# Fitting an antibody to a Halomonas RHS repeat protein

How do you cover a hydrophobic surface that has charges scattered all around it? That is the problem posed by this site on an RHS repeat domain-containing protein from Halomonas. Its strands display leucines and aromatic rings alongside arginines and acidic residues, which need either water or a polar partner.

Here is the target: RFYDEHGRPAQRIDADGSQTTLAYDEAGRLGELTLGNGAVYRFAYDAMDRLISETGPDGREQHYAYDAAGQLIERTEVNRPGPDGQPLVTRFDYDVNGRLTARHLPETDAAPASTERYQWRADGQLAGAEN

And here is our starting antibody Fv: VH: EVQLVESGGGLIQPGGSLRLSCVVSGFTVSSSAMSWIRQAPGKGLEWVSVILSSGYTRYADSVKGRFTISRDSSQNTLYLQMNSLRAEDTAVYYCARDDPEGYAWGQGTLVTVSS VL: DIQMTQSPSPLSASVGDRVTITCQASQDIFDFLNWYQQKPGKAPKLLIHDATSLQAGVPSRFSGSGSGTDFTFTISSLQPEDIATYYCQQDLLYPFTFGGGTKVEIK

Backbone model:
Amino acid sequence: RFYDEHGRPAQRIDADGSQTTLAYDEAGRLGELTLGNGAVYRFAYDAMDRLISETGPDGREQHYAYDAAGQLIERTEVNRPGPDGQPLVTRFDYDVNGRLTARHLPETDAAPASTERYQWRADGQLAGAEN
Amino acid sequence: EVQLVESGGGLIQPGGSLRLSCVVSGFTVSSSAMSWIRQAPGKGLEWVSVILSSGYTRYADSVKGRFTISRDSSQNTLYLQMNSLRAEDTAVYYCARDDPEGYAWGQGTLVTVSS
Amino acid sequence: DIQMTQSPSPLSASVGDRVTITCQASQDIFDFLNWYQQKPGKAPKLLIHDATSLQAGVPSRFSGSGSGTDFTFTISSLQPEDIATYYCQQDLLYPFTFGGGTKVEIK
């Protein structure tokens, strides 16, 4: 359990004895994560501190897009094309209270496109989920 | 032994100001990231603000511009200055150290904003 | 911000029942997920960190599983003292956000 020069968690000893390493920028945003197995993830942010890209150990990139209210509406796997040669795109729908109501999964080589739907109670708790 | 003790809560009218204090022991307040988390009566936990050891600060959108987190290393104390208080700011306010394995919590201090 | 969706709430169960609470993150948080227990008038108490690691002194009937976006908290045999509200929380990206809570009650 170690802290960087800015007082944030920089290292963690995992349950199996391996080490996870975190590198934050001066604004407190996670810039790099190295998992116990050595996998490295890198993160980039926009001017509003929202995560806009993630680069994994195999070079795969995920990009994130947001609506005017700051809600995540789209995730794109940039260099992993689908069956039609286009990037894999996941879309997210929200109700007027900002709660997730649907996740639209793209067609992949392994699975057809699908939609996961979520129902919410009036008190704000999740009542059910279906796909 | 790490201890965090909040104080300064009370009853205040809307538009008023209040400063919360959190005296820490077992570590130096500037050596760790420190957060305020609040809980409205009967509701869930809401992160409010953090100050990093570097002095960089971040705020929840609901309090940005009205609340200021700060610290004083000579007093080993974390502060939350709350201005322009609203009824929705009514909550128990917890001081927390941001540990790699979750928060180390104080016991909380109640702020009630009511006319 | 990373949204944490927690279910069910509330949850009614009998003493001795297996209780399962789920938590879903809006994006991959790997295993950066904590579970807290909160009793009325008390600060939250950390039970599980890093998705699966039991905090010292916490009874072994509590467990956590999952990684990525889907996480599960389990009480293998509910005891009367386990009546509380349980929260998941991600600690990968600021702000460190919480699920809505699951109040566990006796039938």

H: and L: mark the antibody's heavy and light chains, and target residues carry no prefix. Numbering is sequential along each chain. All the structures and outcomes we discuss are computed predictions, so real binding may differ.

## E to D at position H:101

Shortening this CDR-H3 side chain from E to D leaves the prediction about level. H:E101 forms a salt bridge with R1, whereas the aspartate finds no lasting contact. That suggests the bridge contributes little, and the starting sequence remains our working design.

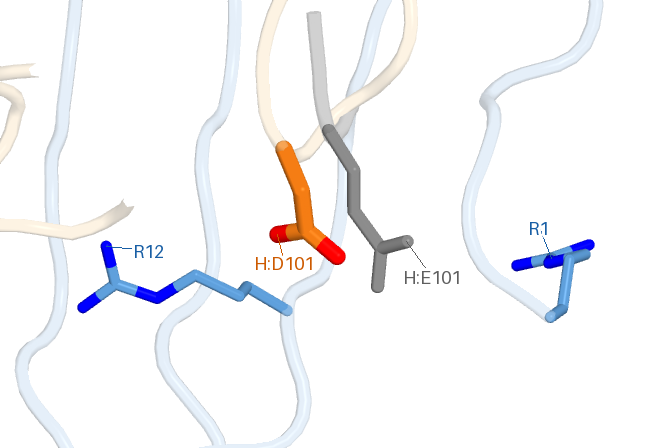
E to D at position H:101 with R1 and R12, showing the old side chain in gray, the new in orange and the target's residues in blue. These views use one predicted model apiece and draw its polar contacts as dashes; the description keeps to bonds found in a majority of the models.

## E to R at position H:101

Now reverse the charge, E to R, and the variant comes out ahead in the prediction. The salt bridge gives way to a positive charge near R1, which would ordinarily be unfavorable, so the contacts do not explain the gain. We carry H:R101 forward.

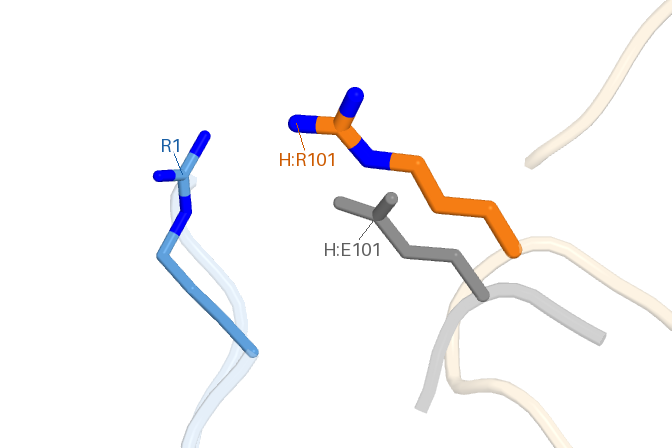
E to R at position H:101, shown with R1.

## L to V at position H:52

With L to V in CDR-H2, the variant comes out far ahead. The leucine lies against H6 and R8, while the valine meets Y3 and G7 in a shifted pose. H:A33 also reaches Y3, and H:Y56 reaches H6 and G7, although H:S53 loses its hydrogen bonds to H6. Perhaps the shorter side chain lets this target loop settle more snugly. H:V52 joins the working design.

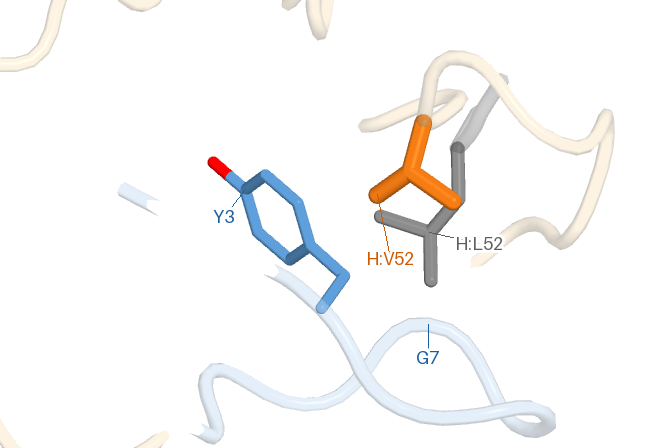
L to V at position H:52 with Y3 and G7, the old binder overlaid on the new pose.

## L to M at position L:92

Changing L to M in CDR-L3 puts the variant far behind. The leucine only grazes L22 and L33, and the methionine is just as loosely placed near P9, L22 and L30. Elsewhere, H:V52 loses G7 and L:T69 loses R75. The more flexible side chain may disturb the fit without adding firm contact, so we keep leucine.

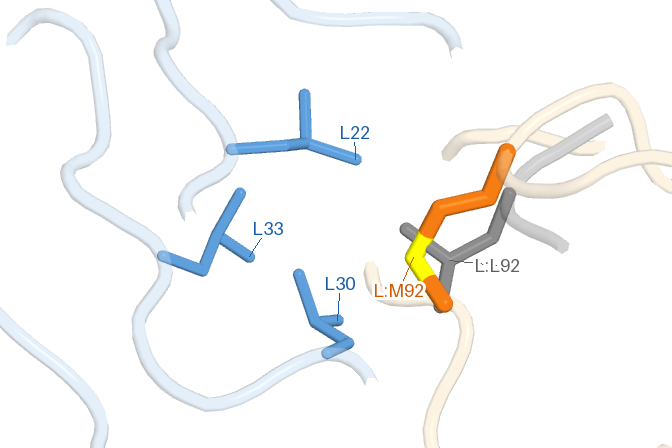
L to M at position L:92, with L22, L30 and L33.

## Y to A at position H:56

Trimming Y to A in CDR-H2 moves the design ahead in the prediction. The tyrosine contacts H6 and G7, and the alanine retains only H6. The ring therefore seems dispensable, and may even crowd the loop. We adopt H:A56.

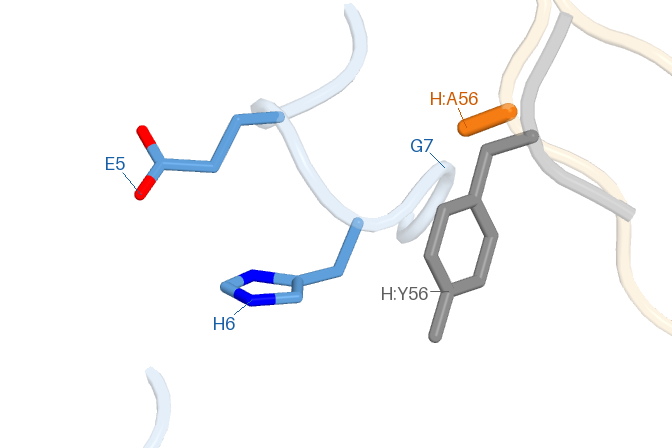
Y to A at position H:56, with E5, H6 and G7.

## D to T at position L:31

The mutation D to T in CDR-L1 comes out about even. A salt bridge to R12 becomes hydrogen bonding to the same arginine. Meanwhile L:D50 gains a hydrogen bond to the A15 backbone but approaches the like-charged D14. These exchanges may cancel, and we stay with aspartate.

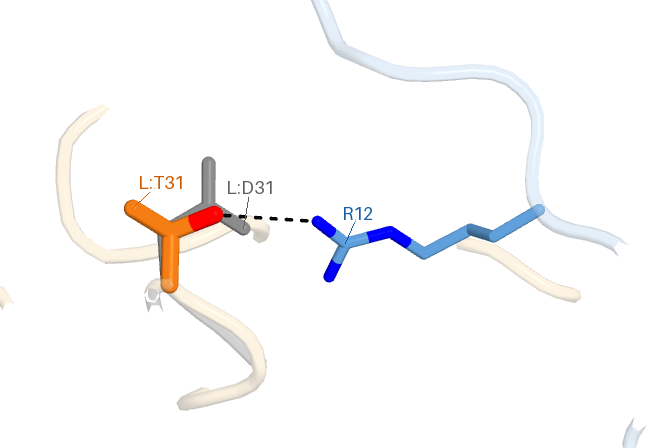
D to T at position L:31, shown with R12.

## F to W at position L:96

Enlarge this CDR-L3 ring from F to W, and the variant falls far behind. Phenylalanine touches both R1 and P9, but tryptophan keeps only P9. The pose shifts: H:S53 gains hydrogen bonds to the target loop, while H:A33 and H:V52 both lose Y3. The larger ring plausibly displaces the heavy chain from its seat. L:F96 stays.

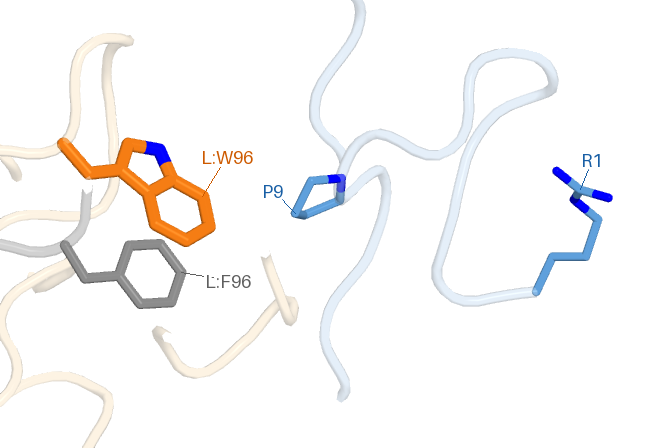
F to W at position L:96, with R1 and P9.

## D to L at position H:98 and Y to H at position L:94

Pairing D to L in CDR-H3 with Y to H in CDR-L3 makes little difference to the prediction. Position H:98 gives up its salt bridge to R1 and its hydrogen bond to Y3, and L:94 keeps P9 but loses Y3. New contacts from H:R58 to G7 and L:L93 to Y24 may compensate. We cannot separate the two mutations, and neither is kept.

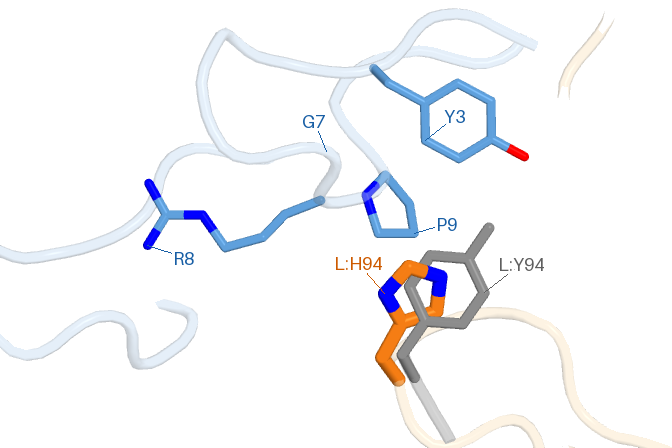
Y to H at position L:94, with Y3, G7, R8 and P9.

## F to K at position L:30 and D to W at position L:31

These neighboring CDR-L1 mutations, F to K and D to W, together land far behind. L:F30 rests against L33, Y41 and F43; the lysine loses F43 but forms a salt bridge with E54. The tryptophan trades the R12 salt bridge for contact with T20 and L35. The pose also shifts, taking H:A33 and H:V52 off Y3. Either mutation could be responsible, and we drop both.

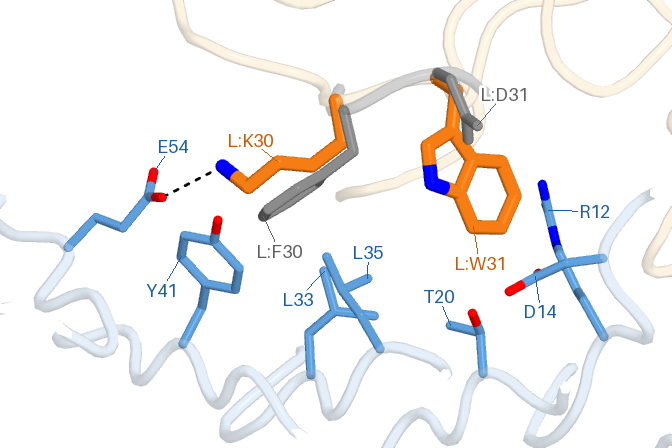
F to K at position L:30 and D to W at position L:31, with target residues including R12, T20, L33, L35, Y41 and E54.

## S to Y at position H:54 and D to A at position H:99

A variant combining S to Y in CDR-H2 with D to A in CDR-H3 comes out far behind. Where the serine merely brushes D4, the tyrosine contacts Y3, D4 and E5 and makes hydrogen bonds to the target backbone. Position H:99 has no consistent partner before or after. Across the interface, framework residue L:P8 loses L126, A127 and G128, so the local gains may come at a distant cost. We cannot assign the loss to either mutation, and the working design stands.

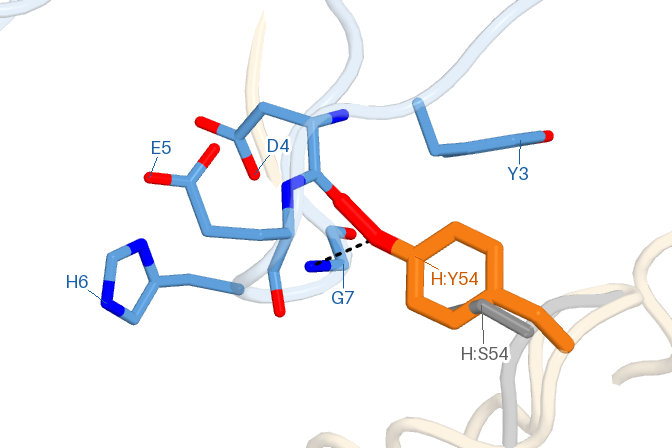
S to Y at position H:54, with the target stretch from Y3 to G7.

## L to V at position L:93

Swapping L to V in CDR-L3 leaves the variant neither ahead nor behind. Both side chains contact L30, which L:L92 now reaches too. Either aliphatic residue seems adequate here, and we retain leucine.

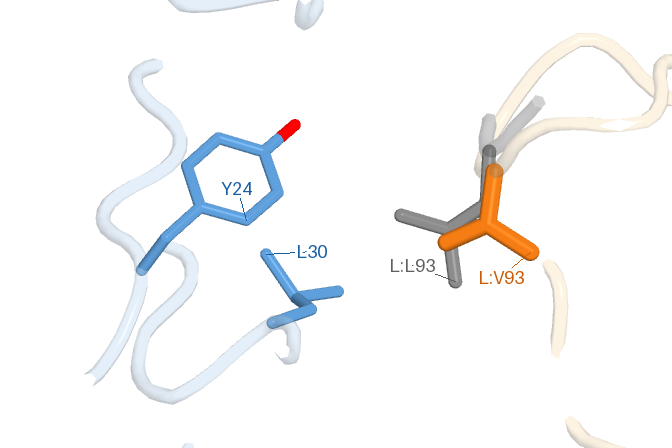
L to V at position L:93, with Y24 and L30.

## S to D at position H:53 and Y to L at position L:94

Together, S to D in CDR-H2 and Y to L in CDR-L3 come out ahead. Neither residue at H:53 holds a stable contact, and L:94 keeps P9 while releasing Y3. H:R58 gains G7, L:L93 gains Y24, and the H:G42 backbone forms a hydrogen bond to Q125. The first two gains also appear in the level variant containing L:H94, so they are unlikely to be the whole explanation. Both mutations enter the working design, with the credit going to the pair.

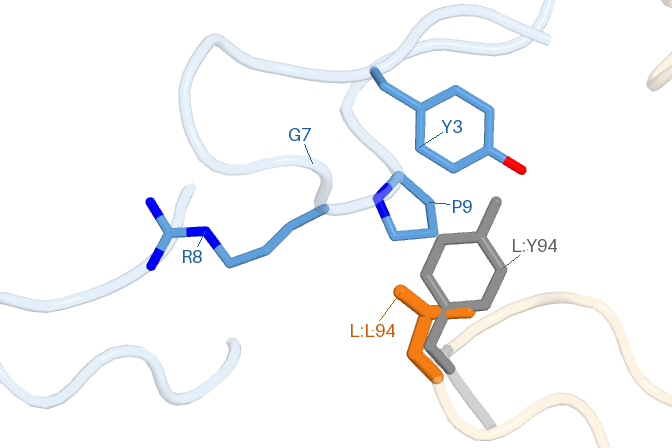
Y to L at position L:94, with Y3, G7, R8 and P9.

## P to T at position H:100

For P to T in CDR-H3, the prediction is essentially unchanged. Proline skims R1, and threonine makes only glancing contact with R1, F2 and R12. Neither appears to anchor the interface, and proline remains.

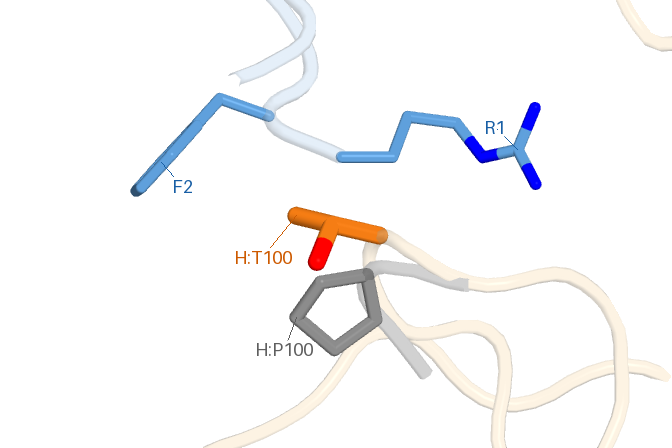
P to T at position H:100, with R1 and F2.

## F to S at position L:30

Going from F to S in CDR-L1 sets the variant behind. The ring's contacts with L33, Y41 and F43 dwindle to a faint touch on L33 and L35. L:F32 picks up L22 and L33, but that apparently cannot replace a ring covering this hydrophobic patch. We keep phenylalanine.

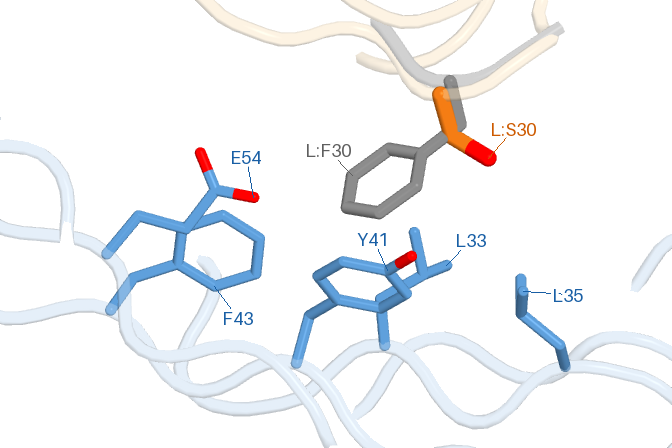
F to S at position L:30, with L33, L35, Y41, F43 and E54.

## What this target asks of a binder

The best design carries H:V52, H:D53, H:A56, H:R101 and L:L94. It comes out far ahead of the start in the prediction, with a confidently modelled interface.

Here is its sequence: VH: EVQLVESGGGLIQPGGSLRLSCVVSGFTVSSSAMSWIRQAPGKGLEWVSVIVDSGATRYADSVKGRFTISRDSSQNTLYLQMNSLRAEDTAVYYCARDDPRGYAWGQGTLVTVSS VL: DIQMTQSPSPLSASVGDRVTITCQASQDIFDFLNWYQQKPGKAPKLLIHDATSLQAGVPSRFSGSGSGTDFTFTISSLQPEDIATYYCQQDLLLPFTFGGGTKVEIK

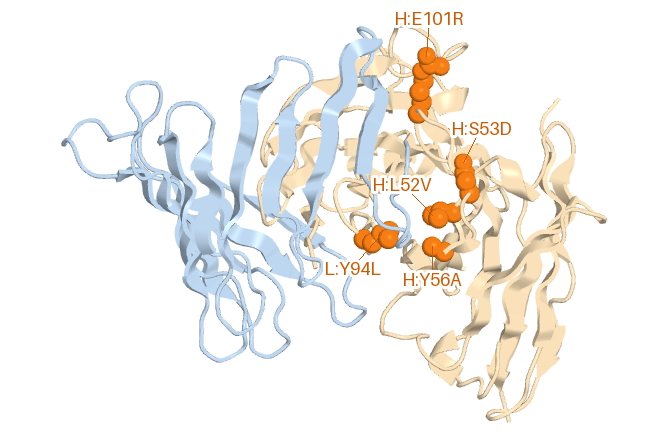
The whole final complex, with the target in pale blue, the binder in pale orange and side chains that differ from the start as orange spheres.

Along the target loop from Y3 to P9, the predictions favor modest nonpolar side chains: valine at H:52, alanine at H:56, and phenylalanine over tryptophan at L:96. Over the hydrophobic strands and their edge, they favor an aromatic ring at L:30 and leucine at L:92, and accept leucine or valine at L:93. They also prefer arginine at H:101, for no evident reason, and H:D53 with L:L94 as a pair.

The target's arginines meet aspartates in the model: R1 pairs with H:D98 and L:D91, R12 with L:D31 and L:D50, and R103 with L:D70. Not every bridge seems essential, since variants lacking those at L:31 or H:98 stay level.

What the predictions discourage is removing the ring at L:30, placing methionine at L:92, or gaining local contacts while the heavy chain slips off Y3 or the light-chain framework loses its hold around L126.